# Shaping a minibinder against a rhodanese domain

The starting design is a helical minibinder of 65 residues that, as modelled, has no settled position on its target, a rhodanese domain-containing protein from Geobacteraceae. All structures and outcomes here are computed rather than measured in a laboratory.

Target sequence: MASDLAVSTDWVWERIKEGEPLFFIELHHPGDADYAVHRVRGGLRVDFDEARRQLPEFPRDRLVVVVSALPNDEPALELAAWLKENGLQARTLAGGLAAYLEAGLPAQEVPAARDMTRNRGE

Starting binder sequence: SALVEAILRAIDHQEIGFEEAGQIIALAPNPEEDLEELKKASSARARIIIYYYKEYRKYLEEEAQ

Predicted starting complex, target first:
Amino acid sequence: MASDLAVSTDWVWERIKEGEPLFFIELHHPGDADYAVHRVRGGLRVDFDEARRQLPEFPRDRLVVVVSALPNDEPALELAAWLKENGLQARTLAGGLAAYLEAGLPAQEVPAARDMTRNRGE
Amino acid sequence: SALVEAILRAIDHQEIGFEEAGQIIALAPNPEEDLEELKKASSARARIIIYYYKEYRKYLEEEAQ
């Protein structure tokens, strides 16, 4: 069930090294409450409702990896399960954004305020 | 267009982020066409890329003065 969706940072890194296209979803709190300054490079930063609204834009021909920026992985597991029910190849990164960054995976620092890089209600 | 496809592919491979994408489009020959195609392909990512495009255009215009 939930453990079947989780993958390790090593698992992800091997696929990046192989040149596999990955669609990263970085799951955050609703609204503007976002305290992380480092992000997944090329990852789409959304809350749960934004992800549900944007489902038609998510690719079905590649892995979708949900990375939790929240204190635990439960919301990311829930989103990934929902995405899988909707036909996407969805997995979660065990340990979320913290594990992603600790493993040295491709990241981007956000030097501007989060409002400048995120849609505030569109 | 081939440029928009290349940009989205590069993002999908974590080779560039959205800031670099916006800068690339700002320097391209047909940025208005590229932005329109990007909006159609991925409106969520387009919103972020357009933000960086506009910031870089502003920087370029200030440097040209």

Each step makes one or more swaps in the baseline, the best binder design so far.

## Helix 4 and its neighbours

The first step, S43P, is predicted to strengthen binding greatly. The binder now takes a defined position, with Pro43 in helix 4 resting against the target's Glu57. Proline restricts the backbone and often suits the first turn of a helix, so it may steady this end of helix 4. The variant becomes the baseline.

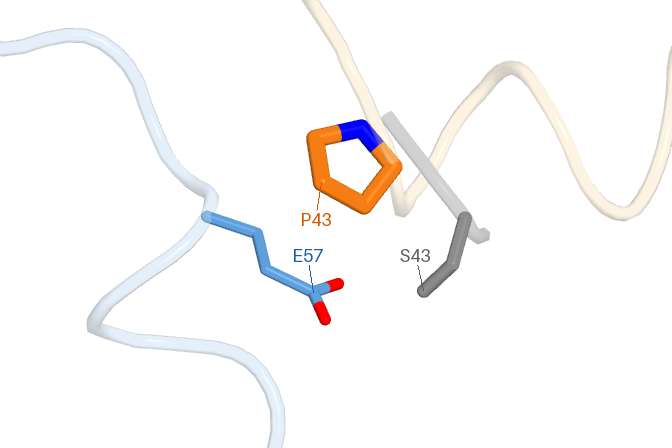
S43P beside target Glu57, with the old side chain in gray, the new one in orange and the target in blue. Each close-up shows one of several predicted models, with close polar atoms joined by dashes; only those that persist from model to model count as bonds in the text.

With R45W, also in helix 4, the design ranks far lower. The binder's Arg45 lies against target Phe23, close to the like charge of target Arg62. Tryptophan removes that repulsion, yet the binder can no longer be placed reliably. The double ring may be too bulky for the site, and arginine stays.

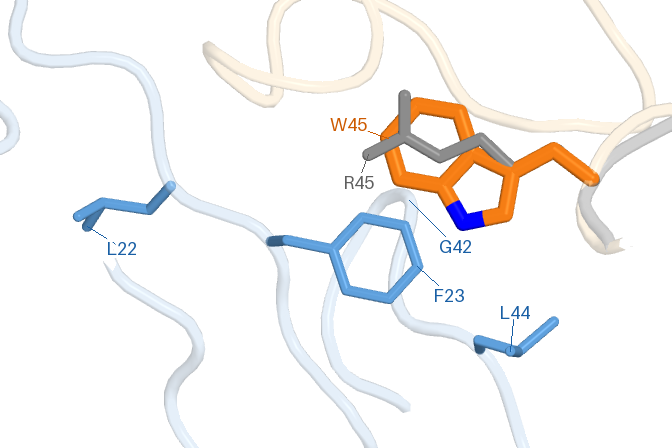
R45W laid onto the earlier design's pose, near target Leu22, Phe23 and Leu44.

R47L makes a much poorer predicted binder. Arg47, on the same helix, forms a hydrogen bond to target Gln54 and a salt bridge with target Glu57. Leucine's shorter, nonpolar side chain can form neither and finds no lasting contact, which suggests that this patch calls for reach and positive charge.

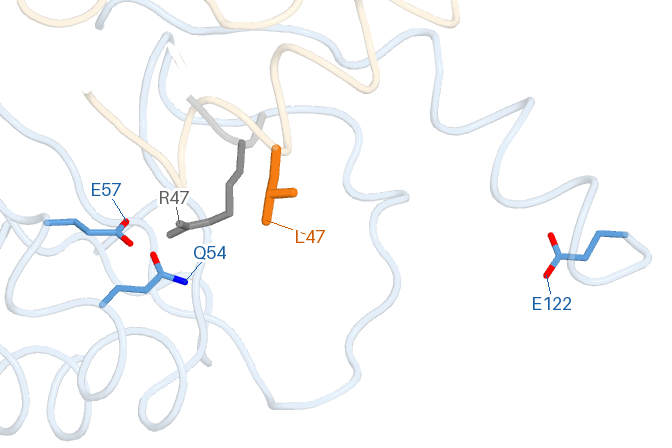
R47L with target Gln54, Glu57 and Glu122.

Combining I11Y and H13I in helix 1 with Y52F in helix 4 leaves predicted binding far weaker. In the baseline, Ile11 sits on target Gly42, while His13 lies over target Gly19 and Pro21 and hydrogen-bonds to the Gly19 backbone. The binder's Tyr52 has no consistent partner at this stage. The variant's placement is uncertain, and no single swap can be blamed.

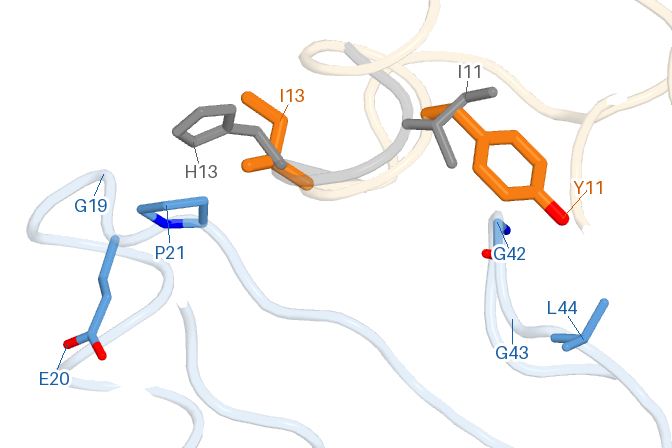
I11Y and H13I laid onto the earlier design's pose, near target Gly19, Pro21 and Gly42.

Y51G, further along helix 4, ranks higher and is carried forward. Tyrosine only grazes target Thr117, and glycine only grazes target Met116, so the contacts do not explain the gain. Glycine usually costs a helix some stability, but removing the ring might give this target loop room to settle.

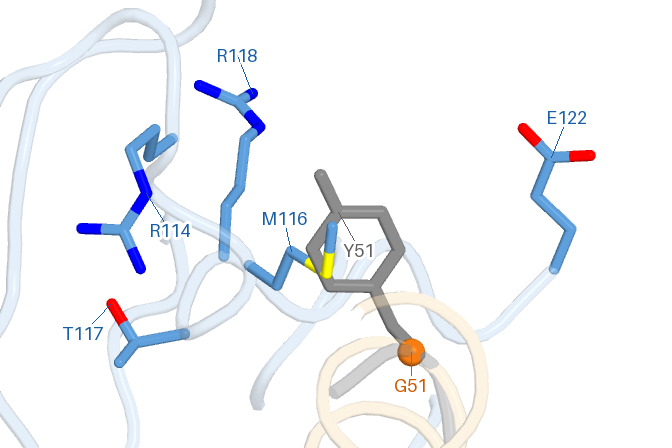
Y51G beside target Arg114, Met116, Thr117 and Arg118.

## Helix 1, the adjoining loop and helix 4

G17K, in the loop after helix 1, is predicted to weaken binding. Glycine brushes target Arg41, Gly42 and Gln108, whereas lysine presses against Arg41 and Gln108. More contact is not necessarily better: a side chain may crowd this turn, and this one also brings a positive charge up to an arginine.

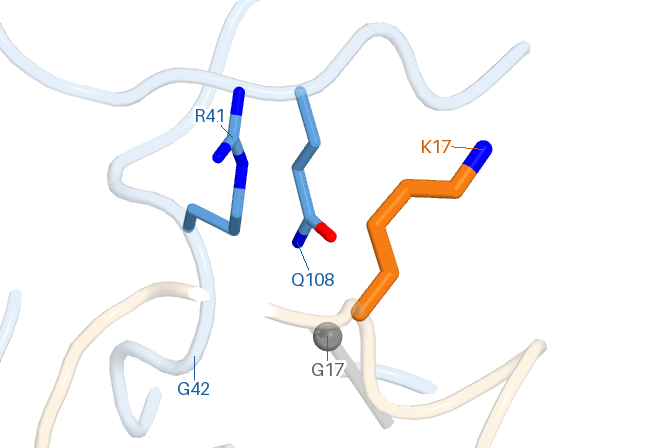
G17K among target Arg41, Gly42 and Gln108.

After H13A, predicted binding is much weaker. Alanine loses both the hydrogen bond to the target's Gly19 backbone and the packing on Gly19 and Pro21. Binder Gln14 also leaves target Ile16, although binder Ala44 gains contact with target Leu44. Histidine probably suits this loop because its ring offers a flat surface and a polar nitrogen together.

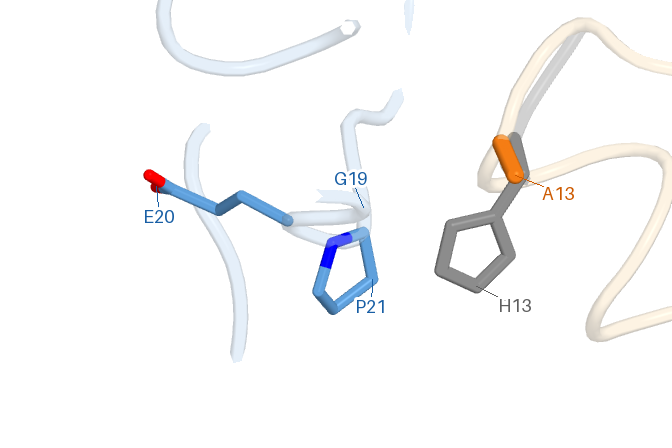
H13A facing target Gly19, Glu20 and Pro21.

Back on helix 4, R47N ranks far below the baseline. Arg47 here hydrogen-bonds to target Gln54 and Asn119 and pairs with target Glu57, while asparagine holds none of them. Taken with leucine, this suggests that polarity alone cannot replace arginine's length and charge.

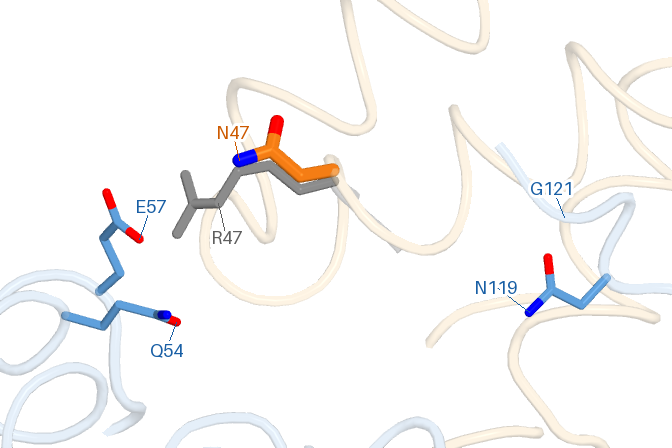
R47N with target Gln54, Glu57 and Asn119.

The next step joins Q14N, R45Y and G51K, and gives a far poorer predicted binder with no dependable position. In the baseline's loop, Gln14 nestles against target Ile16, Phe24 and Pro106, and its backbone hydrogen-bonds to target Arg41. Asparagine may be too short to fill that space. However, the helix 4 swaps, near target Phe23 and Met116, could also contribute.

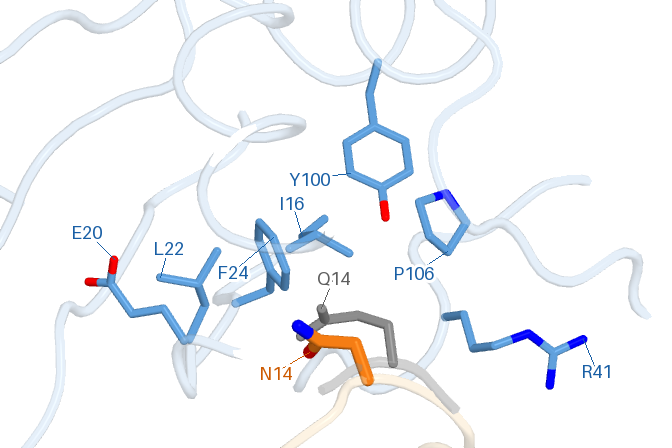
Q14N among target Ile16, Phe24, Arg41 and Pro106.

E15V, in the same loop, ranks lower. Glutamate and valine both make only glancing contact with target Arg41, so the contacts offer no clear reason. The baseline keeps Glu15.

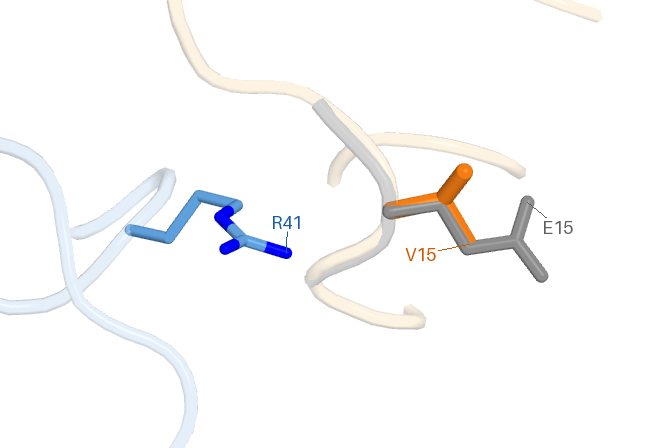
E15V next to target Arg41.

## The target's strand at Leu44 and its flanks

Together, E37N, R45Y and I48Q are predicted to strengthen binding, and all three enter the baseline. Binder position 37, in helix 3, has no regular contact before or after. Tyr45 keeps the packing on target Phe23, adds target Leu44 and removes the positive charge near target Arg62. Ile48 lay against target Leu44 and the loop from Met116 to Asn119. Gln48 instead meets target Leu44, Arg45 and Thr117, and hydrogen-bonds to the backbone of that arginine.

Elsewhere, binder Ala44 and Arg47 gain packing on target Leu44 and Gln54 respectively, while binder Gln14 loses target Ile16. Tyrosine may fit where the larger tryptophan does not, and an amide is a natural partner for a strand's backbone, but neither swap is tested alone. R45Y also appears in the earlier combination that ranked far lower, so it cannot guarantee a gain.

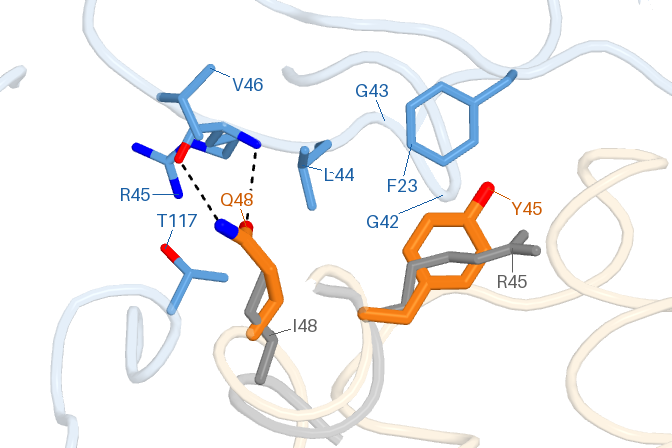
I48Q and R45Y with target Phe23, Leu44, Arg45 and Thr117.

E15I leaves predicted binding about the same. Isoleucine, like glutamate, merely skims target Arg41. Binder Tyr52 gains a hydrogen bond to target Asp115, while binder Gln48 loses its packing on target Arg45, changes that may offset each other. Glu15 is retained.

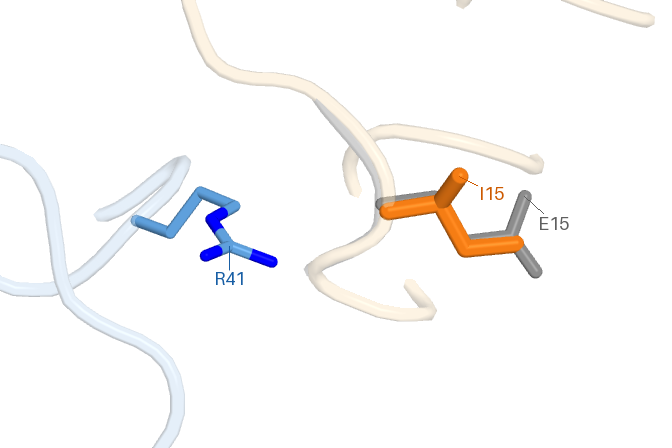
E15I next to target Arg41.

P43N, I50Y and K54I, all in helix 4, make the design rank far lower. Asn43 keeps only a trace of proline's contact with target Glu57. The faint contacts of Ile50 with target Asn119 and Lys54 with target Glu122 disappear, and binder Tyr45 slips off target Leu44. Given the first step, losing proline is a plausible cause, though it is not isolated here.

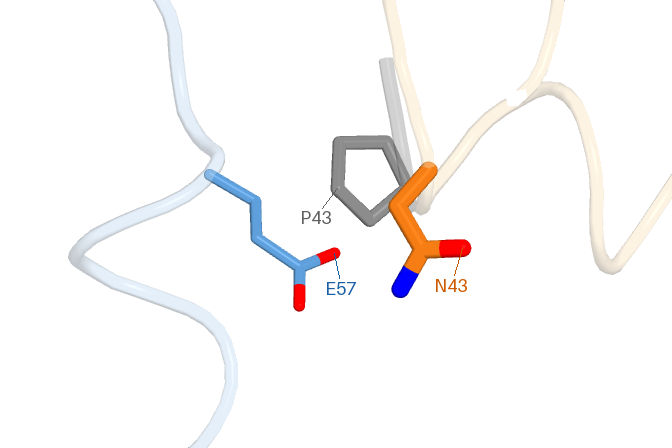
P43N beside target Glu57.

With P43R, R47H and Q48V, predicted binding is weaker. Arg43 still rests on target Glu57, but His47 loses the bonds to target Gln54 and Glu57. Val48 scarcely reaches target Leu44 and cannot make glutamine's hydrogen bond. Binder Ala44 and Tyr45 both leave Leu44, and Ala44 trades its backbone hydrogen bond to Glu57 for packing on target Phe23 and Glu57. The new packing apparently fails to repay the lost polar bonds.

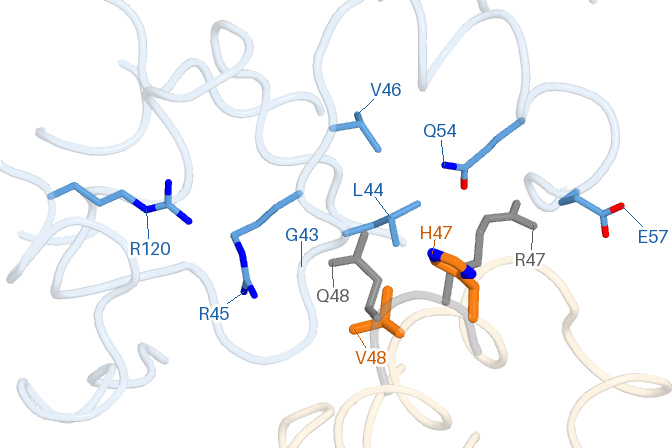
Q48V and R47H with target Leu44, Arg45, Gln54 and Glu57.

E55I, late in helix 4, yields a poorer predicted binder. Glutamate lightly touches target Met116, and isoleucine has no stable contact. The cost may be indirect: binder Glu19 loses its salt bridge with target Arg114, while binder Tyr45 and Gln48 lose packing on target Leu44 and Arg45 respectively.

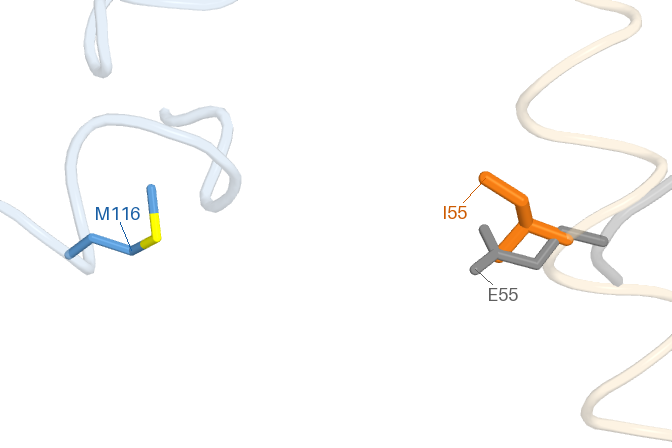
E55I near target Met116.

## The target's loops at Gly19 and Arg41

H13G, E20D and G51K together are predicted to weaken binding sharply. Gly13 loses histidine's hold on target Gly19 and Pro21. In helix 2, Asp20 preserves the hydrogen bond to target Gln108, and in helix 4, Lys51 forms a new salt bridge with target Asp34. The whole binder shifts: its Asp12 loses a backbone hydrogen bond with target Leu22, and its Glu19 exchanges target Arg114 for Arg39 and Arg45. The new salt bridges do not rescue the design, and H13A suggests that losing histidine could account for much of the drop.

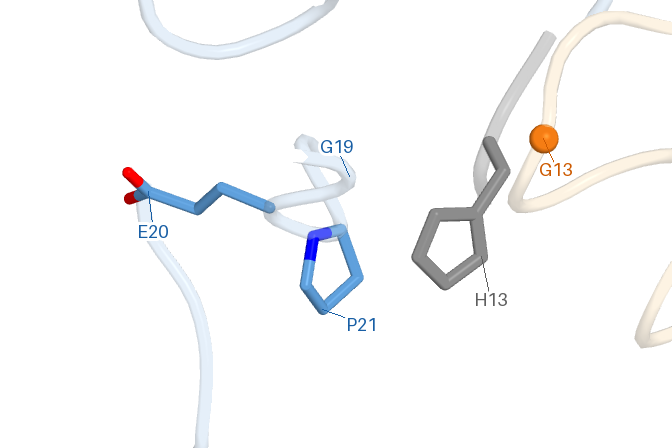
H13G facing target Gly19, Glu20 and Pro21.

The combination of I11Q, H13D and G17S ranks far lower, with no clear binding position. It replaces the nonpolar side chain on target Gly42, removes the ring over target Gly19 and Pro21, and adds a side chain to the binder's loop near target Arg41. Any of these could contribute.

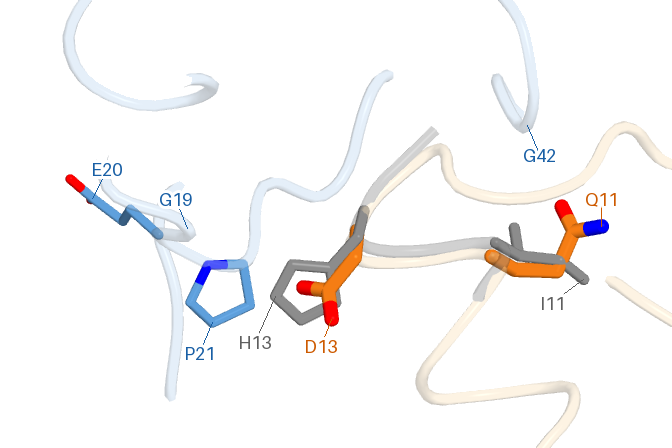
H13D and I11Q with target Gly19, Glu20, Pro21 and Gly42.

G17W makes predicted binding much weaker. Tryptophan lies against target Arg39, Arg41 and Gln108, where glycine made only light contact. Binder Gln14 gains packing on Arg41 but loses its hydrogen bonds to target Leu22 and Arg41, and binder Glu20 loses its bond to target Gln108. As with lysine, added bulk seems to disturb the loop's fit, so Gly17 stays.

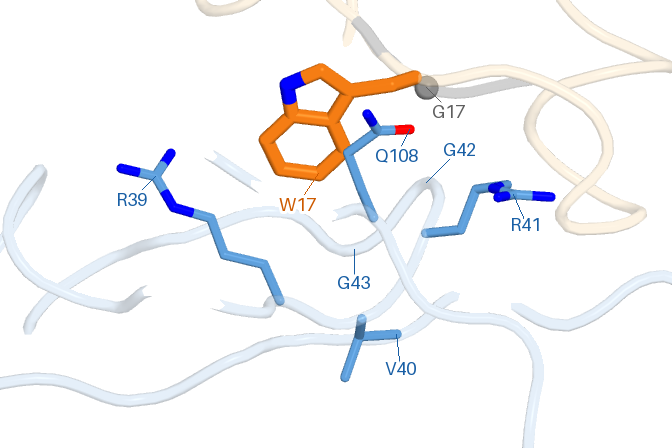
G17W among target Arg39, Arg41, Gly42 and Gln108.

## The whole interface

The best design carries E37N, S43P, R45Y, I48Q and Y51G. It ranks far higher than the start, and its interface is predicted with confidence.

Final binder sequence: SALVEAILRAIDHQEIGFEEAGQIIALAPNPEEDLENLKKASPAYARQIIGYYKEYRKYLEEEAQ

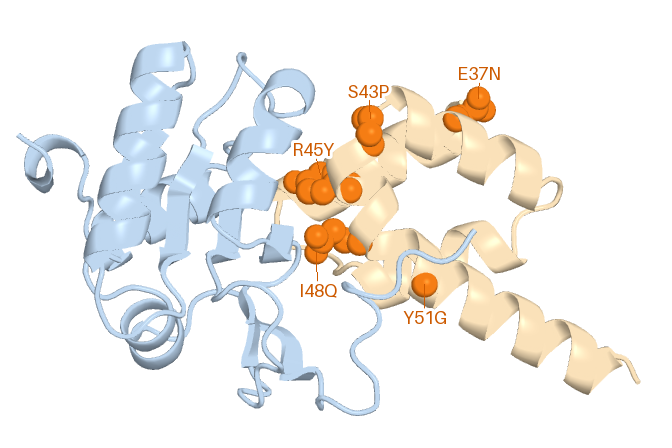
The final complex, with the target in pale blue, the binder in pale orange and side chains that differ from the start as orange spheres.

On helix 4, the predictions favor proline at 43 against target Glu57, and a long, positive arginine at 47 reaching target Gln54 and Glu57. Tyr45 over target Phe23 and Leu44, and Gln48 bonded to the target's strand, are favored as part of a combination. Glycine is preferred to tyrosine at 51, beside the binder's Tyr52, which now lies on target Asp115 and Met116.

Around helices 1 and 2, the predictions favor histidine at 13 for the target's Gly19 loop, and glycine at 17. Other contacts are modelled but not tested singly: nonpolar Ile11 and Phe18 around target Gly42, Gln14 on target Phe24 and Pro106, and acidic Asp12, Glu19 and Glu20 meeting target Arg62, Arg114 and Gln108 respectively.

The predictions disfavor shortening the binder's His13 or Arg47, adding bulk at 17, and placing tryptophan at 45. Nonpolar replacements for its peripheral Glu15 and Glu55 bring no predicted gain and can rank lower.